The target is a predicted metal-binding protein, possibly just one domain of it.

Target sequence: MGMKIGILHCLEATKVCAGCGCLDAFNLKKGSFTEYAKDDVLAAYFTCNGCKKQNCASPKEDKGMIEKVKRLQSEGIDVVHVGVCCENADGGFCERIEEIVEMIELKGIQIKNRTHV

Starting nanobody (numbered sequentially, not by an antibody scheme): QVQLVESGGGLVQAGGSLRLSCAASGAVDSLRYMTWFRQAPGKEREFVAAVNLNYGSTTYLPSVKGRFTISRDNAKNTVYLQMSSLKPEDTAVYYCGGLLKSSISILSSVAYWGQGTQVTVSS

Predicted starting complex, target first:
């Protein structure tokens, strides 16, 4: 029985990103996915639901994000990779992404950096 | 390198309070979080609380939320864990941890650990 992997990526990036890099990386076991076996599956692909600069509610108060995290648990997601598009220019992460990662990790789901790199 | 030094542990009666301190020195600008973990004899080290050094947000183990408060003194590079309504099950060695800016995980990516400070809660 293979692992179930998820990818968390930036909503803003979806305006120009079709997801090809992340999906290719997973399908070909490249980038941050090199250690996965053929029977490991991509089982979740989801966004941060918005940006703080758009006056979005914090993730812990975002009913949509709360539901997504509950679903990750119920679907048995083992690991969520945080896409490169979630990183700030300085190599850090936006506050919303960091908060979402806290929500996921405290539910016992492993968190790893990056996708196609 | 970053060095973390805990202090403030001790013996306290159930229902009492205690404040732990963790002083950070060295390349502290490389840290994204400072955390508290604890380890009781025969158990695995358990996450207790974290403060994000960039955004100031805090996260707690559910069983301590409302009883423990993590805070920081920006001028002293020091993080505190204020513990109140202490219970015998809070007895453990408490460790300060530091997480690098390059890592997103708060549970599995602690880069620096302090030596620990003993907290003993008697009934």
């Amino acid at each position: 029985m293979g692992m179930k992997i998820g990818i968390l990526h930036c909503l803003e990036a979806t305006k120009v990103c079709a997801g090809c890099g992340c999906l290719d990386a997973f399908n070909l076991k490249k980038g941050s996915f090199t250690e996965y076996a053929k029977d490991d599956v991509l089982a979740a692909y989801f966004t941060c639901n918005g940006c703080k600069k758009q006056n979005c509610a914090s993730p812990k108060e975002d009913k949509g994000m709360i539901e997504k995290v509950k679903r990750l648990q119920s679907e048995g997601i083992d690991v969520v990779h945080v896409g490169v598009c979630c990183e700030n220019a300085d190599g850090g992460f936006c506050e919303r992404i960091e908060e979402i990662v806290e929500m996921i990790e405290l539910k016992g789901i492993q968190i790893k950096n990056r996708t196609h790199v | 390198q970053v060095q973390l030094v805990e202090s403030g542990g001790g013996l306290v009666q159930a229902g009492g309070s205690l404040r732990l301190s963790c002083a950070a020195s060295g390349a502290v600008d490389s840290l994204r979080y400072m955390t508290w973990f604890r380890q009781a004899p025969g158990k695995e080290r358990e996450f207790v609380a974290a403060v994000n050094l960039n955004y100031g947000s805090t996260t707690y183990l559910p069983s301590v939320k409302g009883r423990f408060t993590i805070s920081r003194d920006n001028a002293k590079n020091t993080v505190y864990l204020q513990m109140s309504s202490l219970k015998p099950e809070d007895t453990a060695v408490y460790y300060c941890g530091g997480l690098l800016k390059s890592s997103i995980s708060i549970l599995s990516s602690v880069a620096y650990w302090g030596q620990g400070t003993q907290v003993t809660v008697s009934s």

Every structure and change in binding described here is computed, not measured.

Step 1 applies Tyr55Glu/Thr58Tyr/Lys101Asn to the starting nanobody, our initial reference. In CDR2, Tyr55 hydrogen-bonds to the backbone of target Phe93 and Glu95 and packs against Cys94, Glu95 and Glu98. Thr58 only grazes target Lys60, as Lys101 does the Gly91 to Phe93 loop. With these mutations, predicted affinity drops sharply. No reliable pose emerges. Trading a well-packed ring for a carboxylate beside target glutamates is a plausible cause, though no mutation is tested alone.

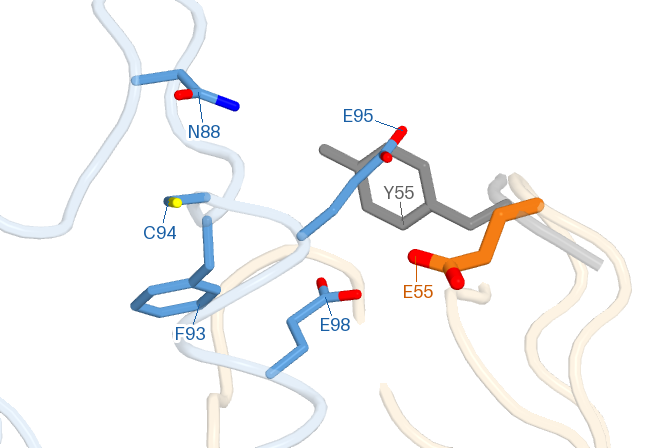
Tyr55Glu near target Phe93, Cys94, Glu95 and Glu98, with the old side chain gray, the new one orange and target residues blue. Only one of the repeated predictions is pictured each time, with dashes for its possible hydrogen bonds; the text counts only contacts that most of the models share.

Step 2 tries Arg32Gly/Tyr33Asp/Ser108Asn. In CDR1, Arg32 rests on target Phe93 and forms a salt bridge with Glu98, while Tyr33 hydrogen-bonds to Glu102. Ser108 brushes target Glu105. The variant's predicted association is about on par with the reference, which stays. Gly32 makes no lasting contact, Asp33 puts a negative charge near target Glu98, and Asn108 remains peripheral. Small packing gains and losses elsewhere don't really explain why this costs so little.

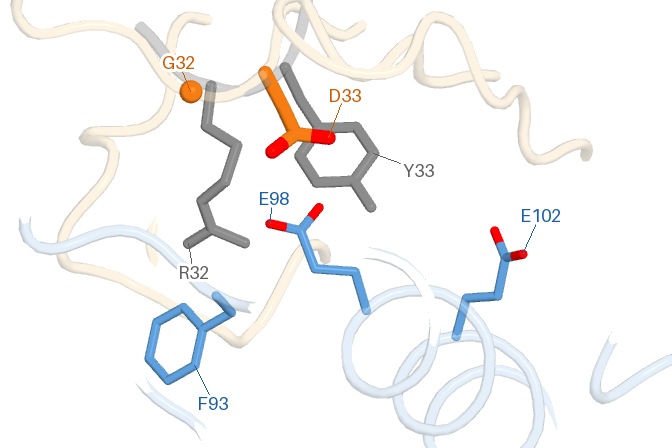
Tyr33Asp and Arg32Gly with target Phe93, Glu98 and Glu102.

Step 3 is Ile104Tyr, in CDR3. Ile104 sits against target Val82, Phe93, Glu98 and Val101, and its backbone hydrogen-bonds to Asn113. Of the two designs, the reference is predicted to be by far the better binder. The variant cannot be placed with confidence. This mostly hydrophobic patch probably has no room for a long, rigid ring with a polar tip.

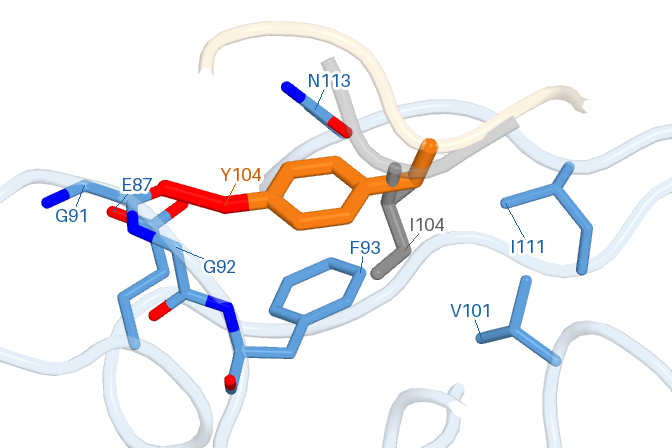
Ile104Tyr among target Phe93, Val101, Ile111 and Asn113.

Step 4 combines Tyr55Leu/Ser57Ala/Ser105Arg. Tyr55 holds the target's Phe93 to Glu98 stretch, Ser57 just reaches Glu102, and Ser105 hydrogen-bonds to Glu105. The computed affinity trails the reference by a wide margin, and the pose is uncertain. Arginine might seem a natural partner for target Glu105, but it is much bulkier than serine, and the Tyr55 ring disappears at the same time.

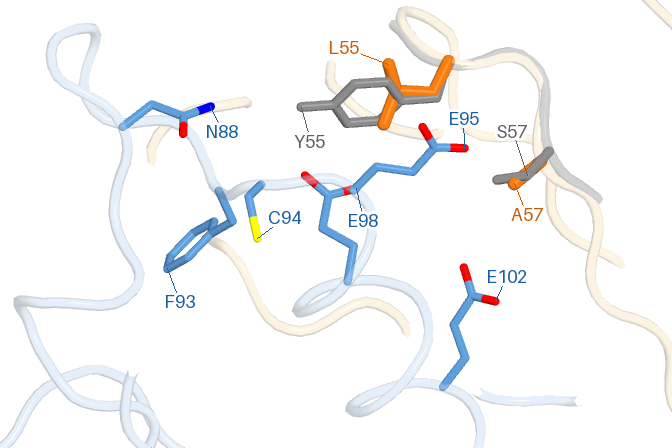
Tyr55Leu and Ser57Ala, laid onto the earlier pose, with target Phe93, Glu95, Glu98 and Glu102.

Step 5 takes Tyr55Leu alone, replacing the same ring and its hydrogen bonds to the backbone of target Phe93 and Glu95. The calculation gives weaker binding, though less drastically than in step 4, again without a dependable pose. Leucine cannot make those bonds, which the starting interface appears to rely on. The gap between the two steps suggests that Ser57Ala, Ser105Arg or both add a cost of their own.

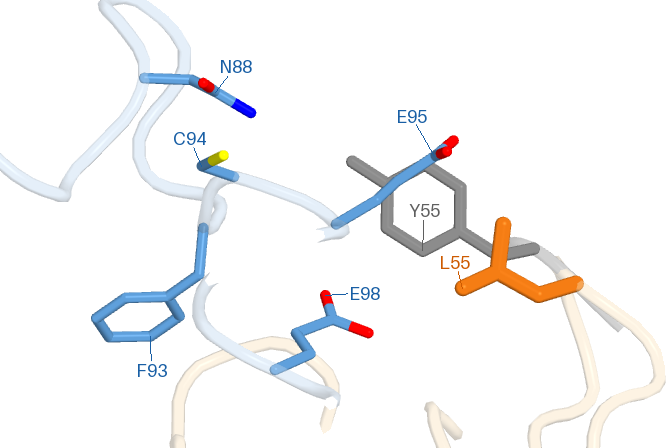
Tyr55Leu beside target Phe93, Cys94, Glu95 and Glu98.

Step 6 introduces Ser103Ala/Ile106Lys/Leu107Lys. Ser103 lies at the fringe of target Phe93 and Asn113. Binder Ile106 packs against target Glu102, Leu107 against target Glu105 and Leu106, and both hydrogen-bond to Glu105 through their backbones. With this set, affinity will probably fall a long way. The model finds no convincing complex. Although the target helix is acidic, this part of CDR3 seems to need hydrophobic packing that lysines supply poorly.

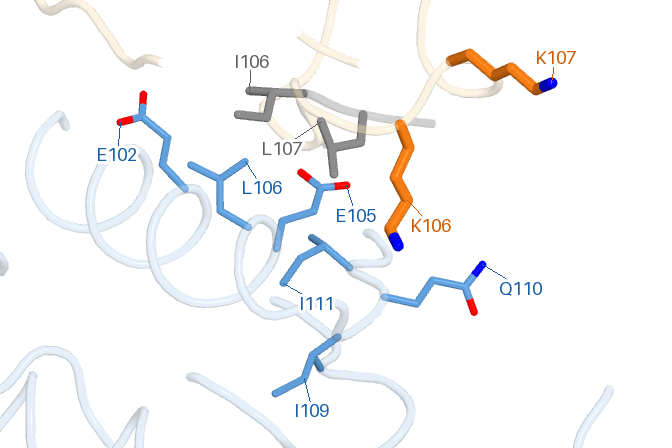
Ile106Lys and Leu107Lys, laid onto the earlier pose, near target Glu102, Glu105 and Leu106.

Step 7 makes Asn52His/Ser57Gly/Leu107Phe. Asn52 hydrogen-bonds to target Glu98, Ser57 has only marginal contact with Glu102, and Leu107 lies on target Glu105 and Leu106. Modelled association is strongly disfavored relative to the reference. With no trustworthy pose to inspect, I can only suggest that the larger rings crowd the target helix or that glycine loosens CDR2.

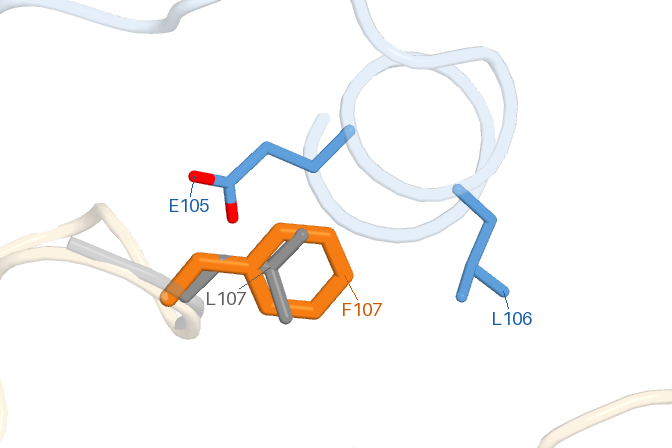
Leu107Phe next to target Glu105 and Leu106.

Step 8 tests Arg32Leu/Tyr55Ile/Ser102Glu. Arg32 pairs with target Glu98, Tyr55 bonds to the backbone of Phe93 and Glu95, and binder Ser102 makes a backbone hydrogen bond to target Asn113. Between this variant and the reference, the much stronger predicted binder is the reference. No pose is well supported. Removing a positive charge and the Tyr55 hydrogen bonds while adding a negative charge may be too much at once on an acidic surface.

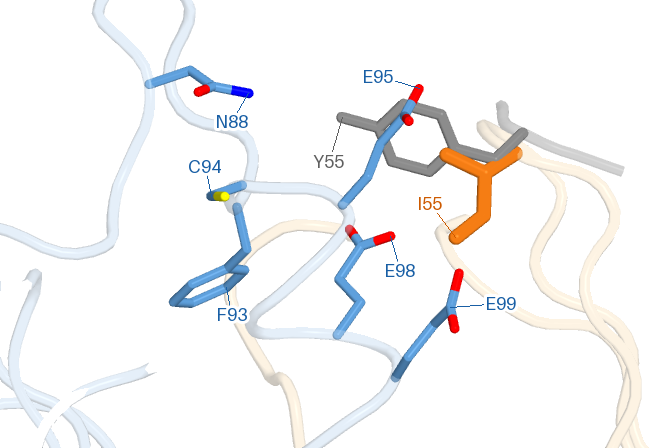
Tyr55Ile with target Phe93, Cys94, Glu95 and Glu98.

Step 9 is Ser102Thr, at the binder residue whose backbone bonds to target Asn113. The predicted affinity roughly equals that of the reference, so the mutation is not kept. Thr102 makes the same bond, which makes sense for a main-chain contact and a side chain that grows by just a methyl group.

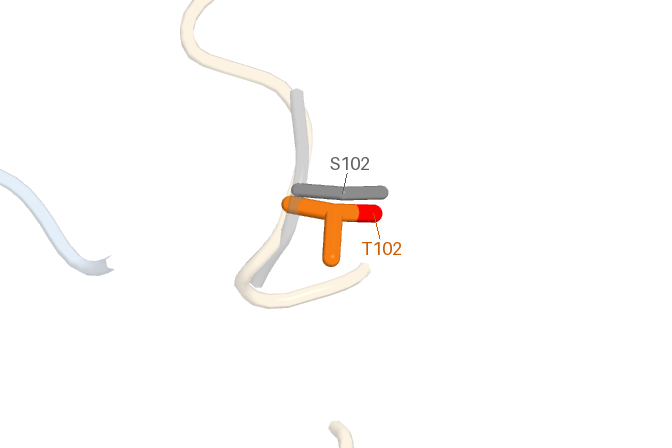
Ser102Thr, with no target residue close enough to be drawn.

Step 10 brings in Ser57Arg/Lys101His/Leu107Ile. Ser57 skims target Glu102, Lys101 skims the Gly91 to Phe93 loop, and Leu107 contacts target Glu105 and Leu106. Here the computation gives tighter binding, and the variant becomes the reference.

Arg57 forms salt bridges with target Glu95, Glu98 and Glu102 and packs against Glu99. His101 stays marginal, and Ile107 keeps its hold on target Glu105 but not Leu106. A long cationic side chain reaching into the glutamate cluster is the likeliest source of the gain, though it isn't isolated. Note too that Tyr55 loses its hydrogen bonds to the target backbone and its packing on Cys94, so CDR2 now grips differently.

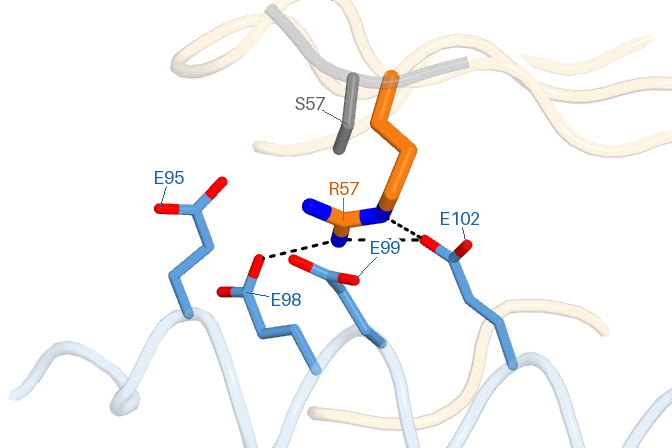
Ser57Arg with target Glu95, Glu98, Glu99 and Glu102.

Step 11 adds Tyr33Arg. In the current reference, Tyr33 both hydrogen-bonds to and lies against target Glu102. With this mutation, affinity is expected to increase, and it is carried forward. Arg33 makes a salt bridge with target Glu102 and packs along Glu98. Meanwhile Arg32 gains a hydrogen bond to the backbone of target Phe93, and Arg57 a salt bridge with Glu99. Binder Ser102 and Ile104 give up their backbone bonds to target Asn113, and Ile104 leaves Val82. Better charge pairing apparently outweighs those losses, and this time a single mutation gets the credit.

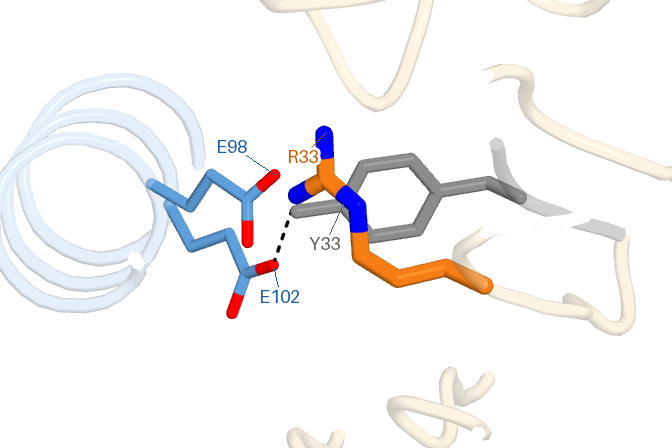
Tyr33Arg beside target Glu98 and Glu102.

Step 12 tries Asn54Asp/Tyr55Ile/Leu99Val. Neither Asn54 nor Leu99 touches the target consistently, and Tyr55 now just packs against target Glu95. The variant's association is predicted to be far less favorable than that of the reference. None of the new residues makes a stable contact. Arg57 loses its salt bridge with target Glu95 and Arg32 its bond to the Phe93 backbone, although Arg33 gains a salt bridge with Glu98. The contacts only partly explain so large a drop. Asp54 may be repelled by the acidic surface, or Val99 may alter how CDR3 is supported.

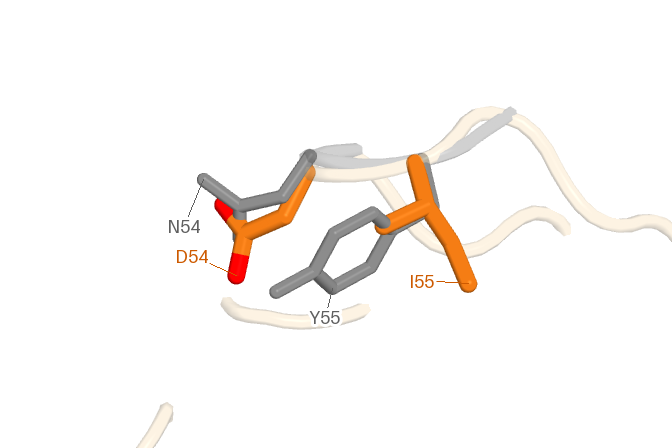
Tyr55Ile and Asn54Asp, with the old binder laid onto the new pose and no target residue close enough to be drawn.

Step 13 applies Tyr55Ile/Ser102Thr/Ser108Thr. Tyr55 leans on target Glu95, Ser102 is loosely alongside the Gly91 to Phe93 loop, and Ser108 grazes target Glu105 and Ile111. Of the two designs, the better predicted binder is the variant, which takes over as the reference.

Ile55 keeps the packing on target Glu95, Thr102 settles against Gly91, and Thr108 stays peripheral, while Asn52 loses its hydrogen bond to Glu98. These small shifts don't single out a cause. They do show that the ring at 55 is now dispensable, perhaps because the arginines anchor this region. That also points toward Asn54Asp or Leu99Val as the trouble in step 12.

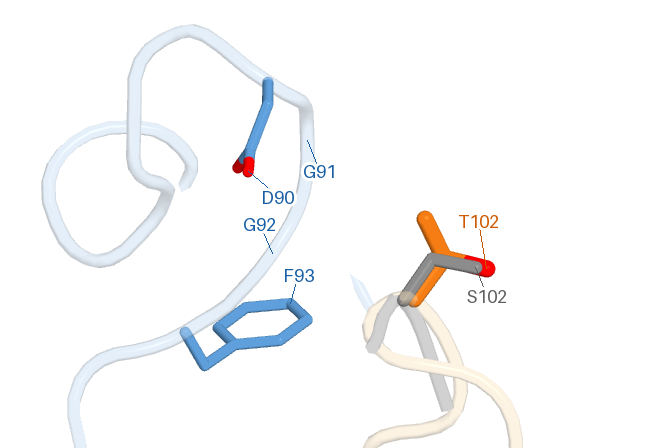
Ser102Thr near target Asp90, Gly91, Gly92 and Phe93.

Step 14 is Ile106Tyr. Binder Ile106 packs against target Glu102, with its backbone bonded to Glu105. The modelled affinity falls far short of the reference, and no credible pose is found. Tyrosine is probably too bulky this close to the helix, and displacing the loop would also cost the backbone bond.

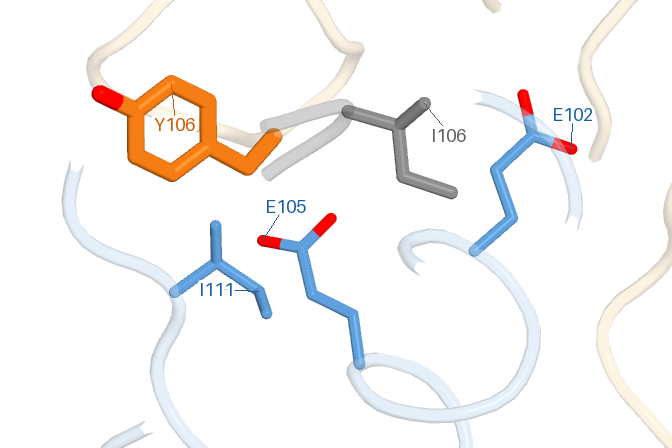
Ile106Tyr, laid onto the earlier pose, with target Glu102, Glu105 and Ile111.

Step 15 is Ile104Leu, at a residue now nestled against target Phe93, Glu98, Val101 and Asn113. Computed binding is essentially unaltered, so Ile104 stays. Leucine keeps target Phe93 and Val101 and trades the other partners for Val82 and Ile111. Binder His101 loses its packing on target Asp90 and Gly92, and Ser105 on Ile111. A branched hydrophobe of the same size seems to fill the site about equally well.

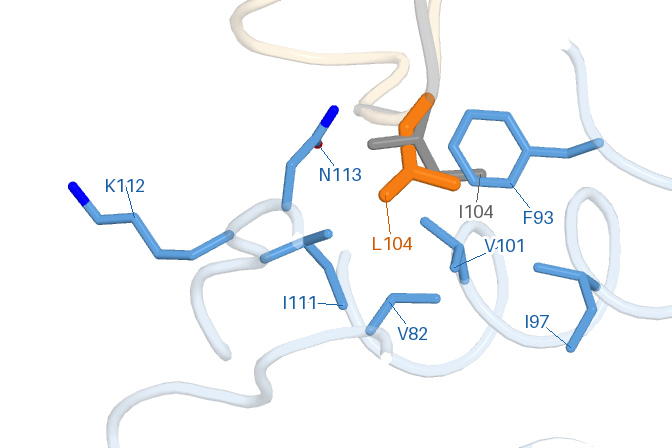
Ile104Leu among target Val82, Phe93, Val101, Ile111 and Asn113.

Step 16 tests Ile104Met, replacing the same isoleucine against target Phe93, Glu98, Val101 and Asn113. With methionine, affinity will probably decrease steeply. The complex can no longer be modelled reliably. Taken with the tyrosine and leucine results, this suggests that shape matters as well as hydrophobicity, with a compact, branched side chain fitting better than a long, flexible one.

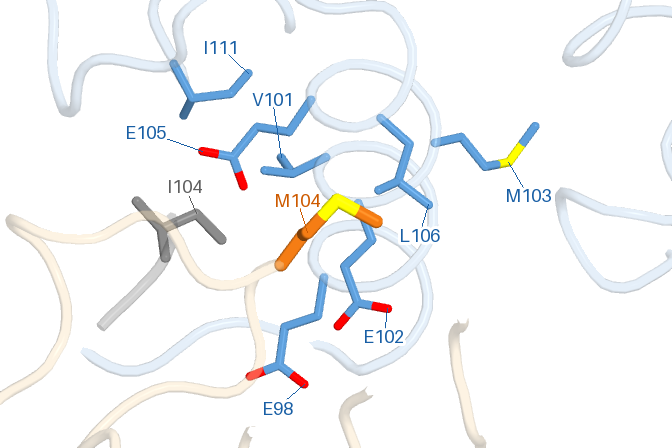
Ile104Met, laid onto the earlier pose, near target Glu98, Val101, Glu102 and Ile111.

Step 17 makes Arg32Met/Arg33Leu/Thr58Asn. Arg32 now forms salt bridges with target Glu95 and Glu98 and bonds to the Phe93 backbone. Arg33 lies along target Glu98 and pairs with Glu102, and the Thr58 backbone bonds to target Lys60. Predicted association is heavily disfavored relative to the reference, with no clear pose. Hydrophobic side chains cannot replace the salt bridges, which is the likely problem. Since step 2 changed positions 32 and 33 at little cost, the interface may have come to lean more on CDR1.

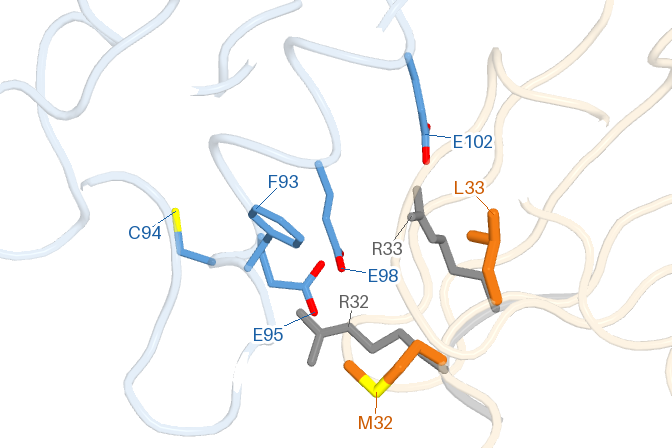
Arg32Met and Arg33Leu, laid onto the earlier pose, with target Phe93, Glu95, Glu98 and Glu102.

Step 18 combines Arg32Lys/Arg33Glu/Ser105Asp. The arginines engage target Phe93, Glu95, Glu98 and Glu102, while Ser105 hydrogen-bonds to target Glu105 and touches Ile111. Of this pair, the reference is expected to bind much better. The variant has no well-defined pose. Glu33 and Asp105 would each face a target glutamate, so repulsion is a reasonable explanation, and it leaves open whether lysine alone would do at 32.

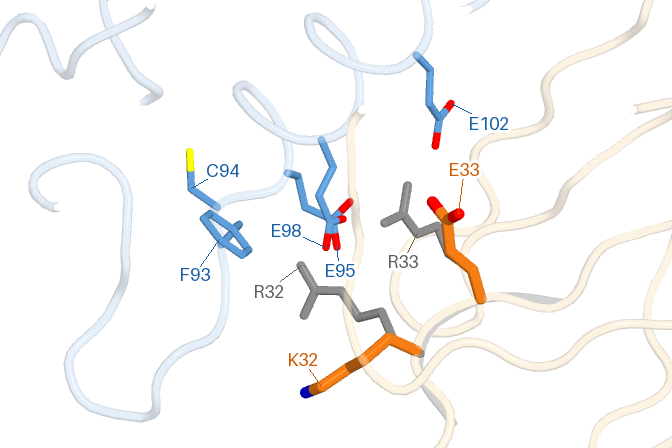
Arg32Lys and Arg33Glu, laid onto the earlier pose, with target Phe93, Glu95, Glu98 and Glu102.

Step 19 introduces Arg32Leu/Arg57His/Thr102Asp. Arg32 holds target Phe93, Glu95 and Glu98, Arg57 bridges to Glu95, Glu98, Glu99 and Glu102, and Thr102 rests on target Gly91. The predicted affinity trails the reference badly. The pose shifts, leaving Leu32 without a persistent contact and His57 with only a hydrogen bond to target Glu102. Arg33 swaps its salt bridge from target Glu102 to Glu98. New backbone bonds from Asp102 to target Asn113 and from Ile107 to target Glu105 apparently cannot make up for the lost charge pairing.

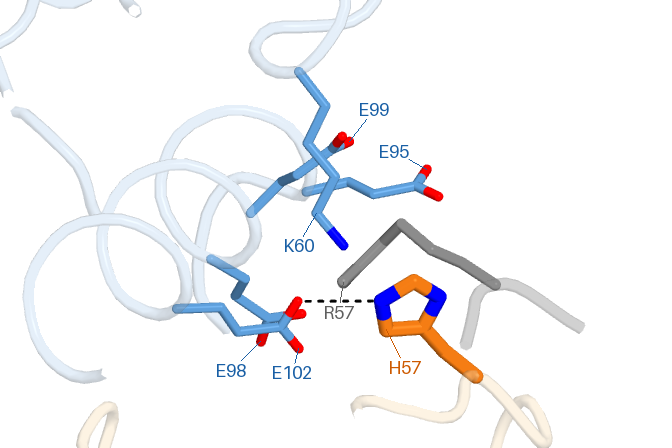
Arg57His with target Glu95, Glu98, Glu99 and Glu102.

The best design overall is the one from step 13, carrying Tyr33Arg/Tyr55Ile/Ser57Arg/Lys101His/Ser102Thr/Leu107Ile/Ser108Thr. It is predicted to bind far better than the starting nanobody, with a confidently modelled interface.

Final sequence: QVQLVESGGGLVQAGGSLRLSCAASGAVDSLRRMTWFRQAPGKEREFVAAVNLNIGRTTYLPSVKGRFTISRDNAKNTVYLQMSSLKPEDTAVYYCGGLLHTSISIITSVAYWGQGTQVTVSS

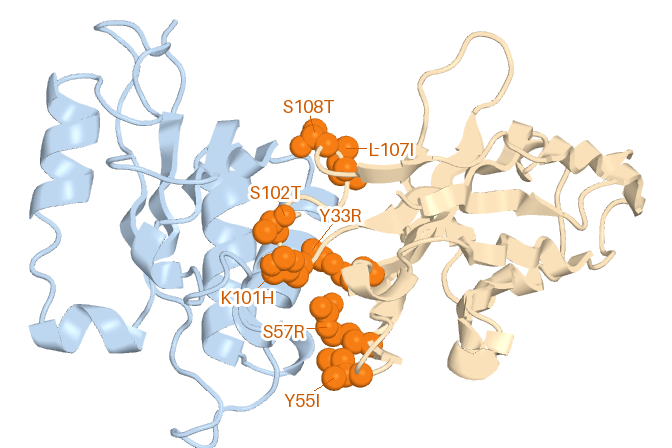
The whole final complex, with the target pale blue, the binder pale orange and side chains that differ from the start shown as orange spheres.

For this target, the predictions favor positive charge facing the helix that carries Glu95, Glu98, Glu99 and Glu102. Arginines at binder positions 32, 33 and 57 supply it, and the evidence is cleanest for 33. With those in place, position 55 can be an isoleucine packing on target Glu95, whereas the starting design seems to need its tyrosine.

In CDR3, the predictions favor isoleucine or leucine at 104 against target Phe93 and Val101, and branched aliphatic residues at 106 and 107 along the helix. The final model also has Ser105 hydrogen-bonded to target Glu105, and His101 and Thr102 on the target's Asp90 to Gly92 loop. Binder Phe47 and Thr59 cover target Leu106, while Asn52 and Thr59 hydrogen-bond to Glu95 and Glu102 respectively.

The predictions argue most directly against tyrosine or methionine at 104 and tyrosine at 106. On the weaker evidence of combined mutations, they also disfavor lysines at 106 and 107, stripping out the established arginines, and, in most cases, adding acidic residues near the target's glutamates.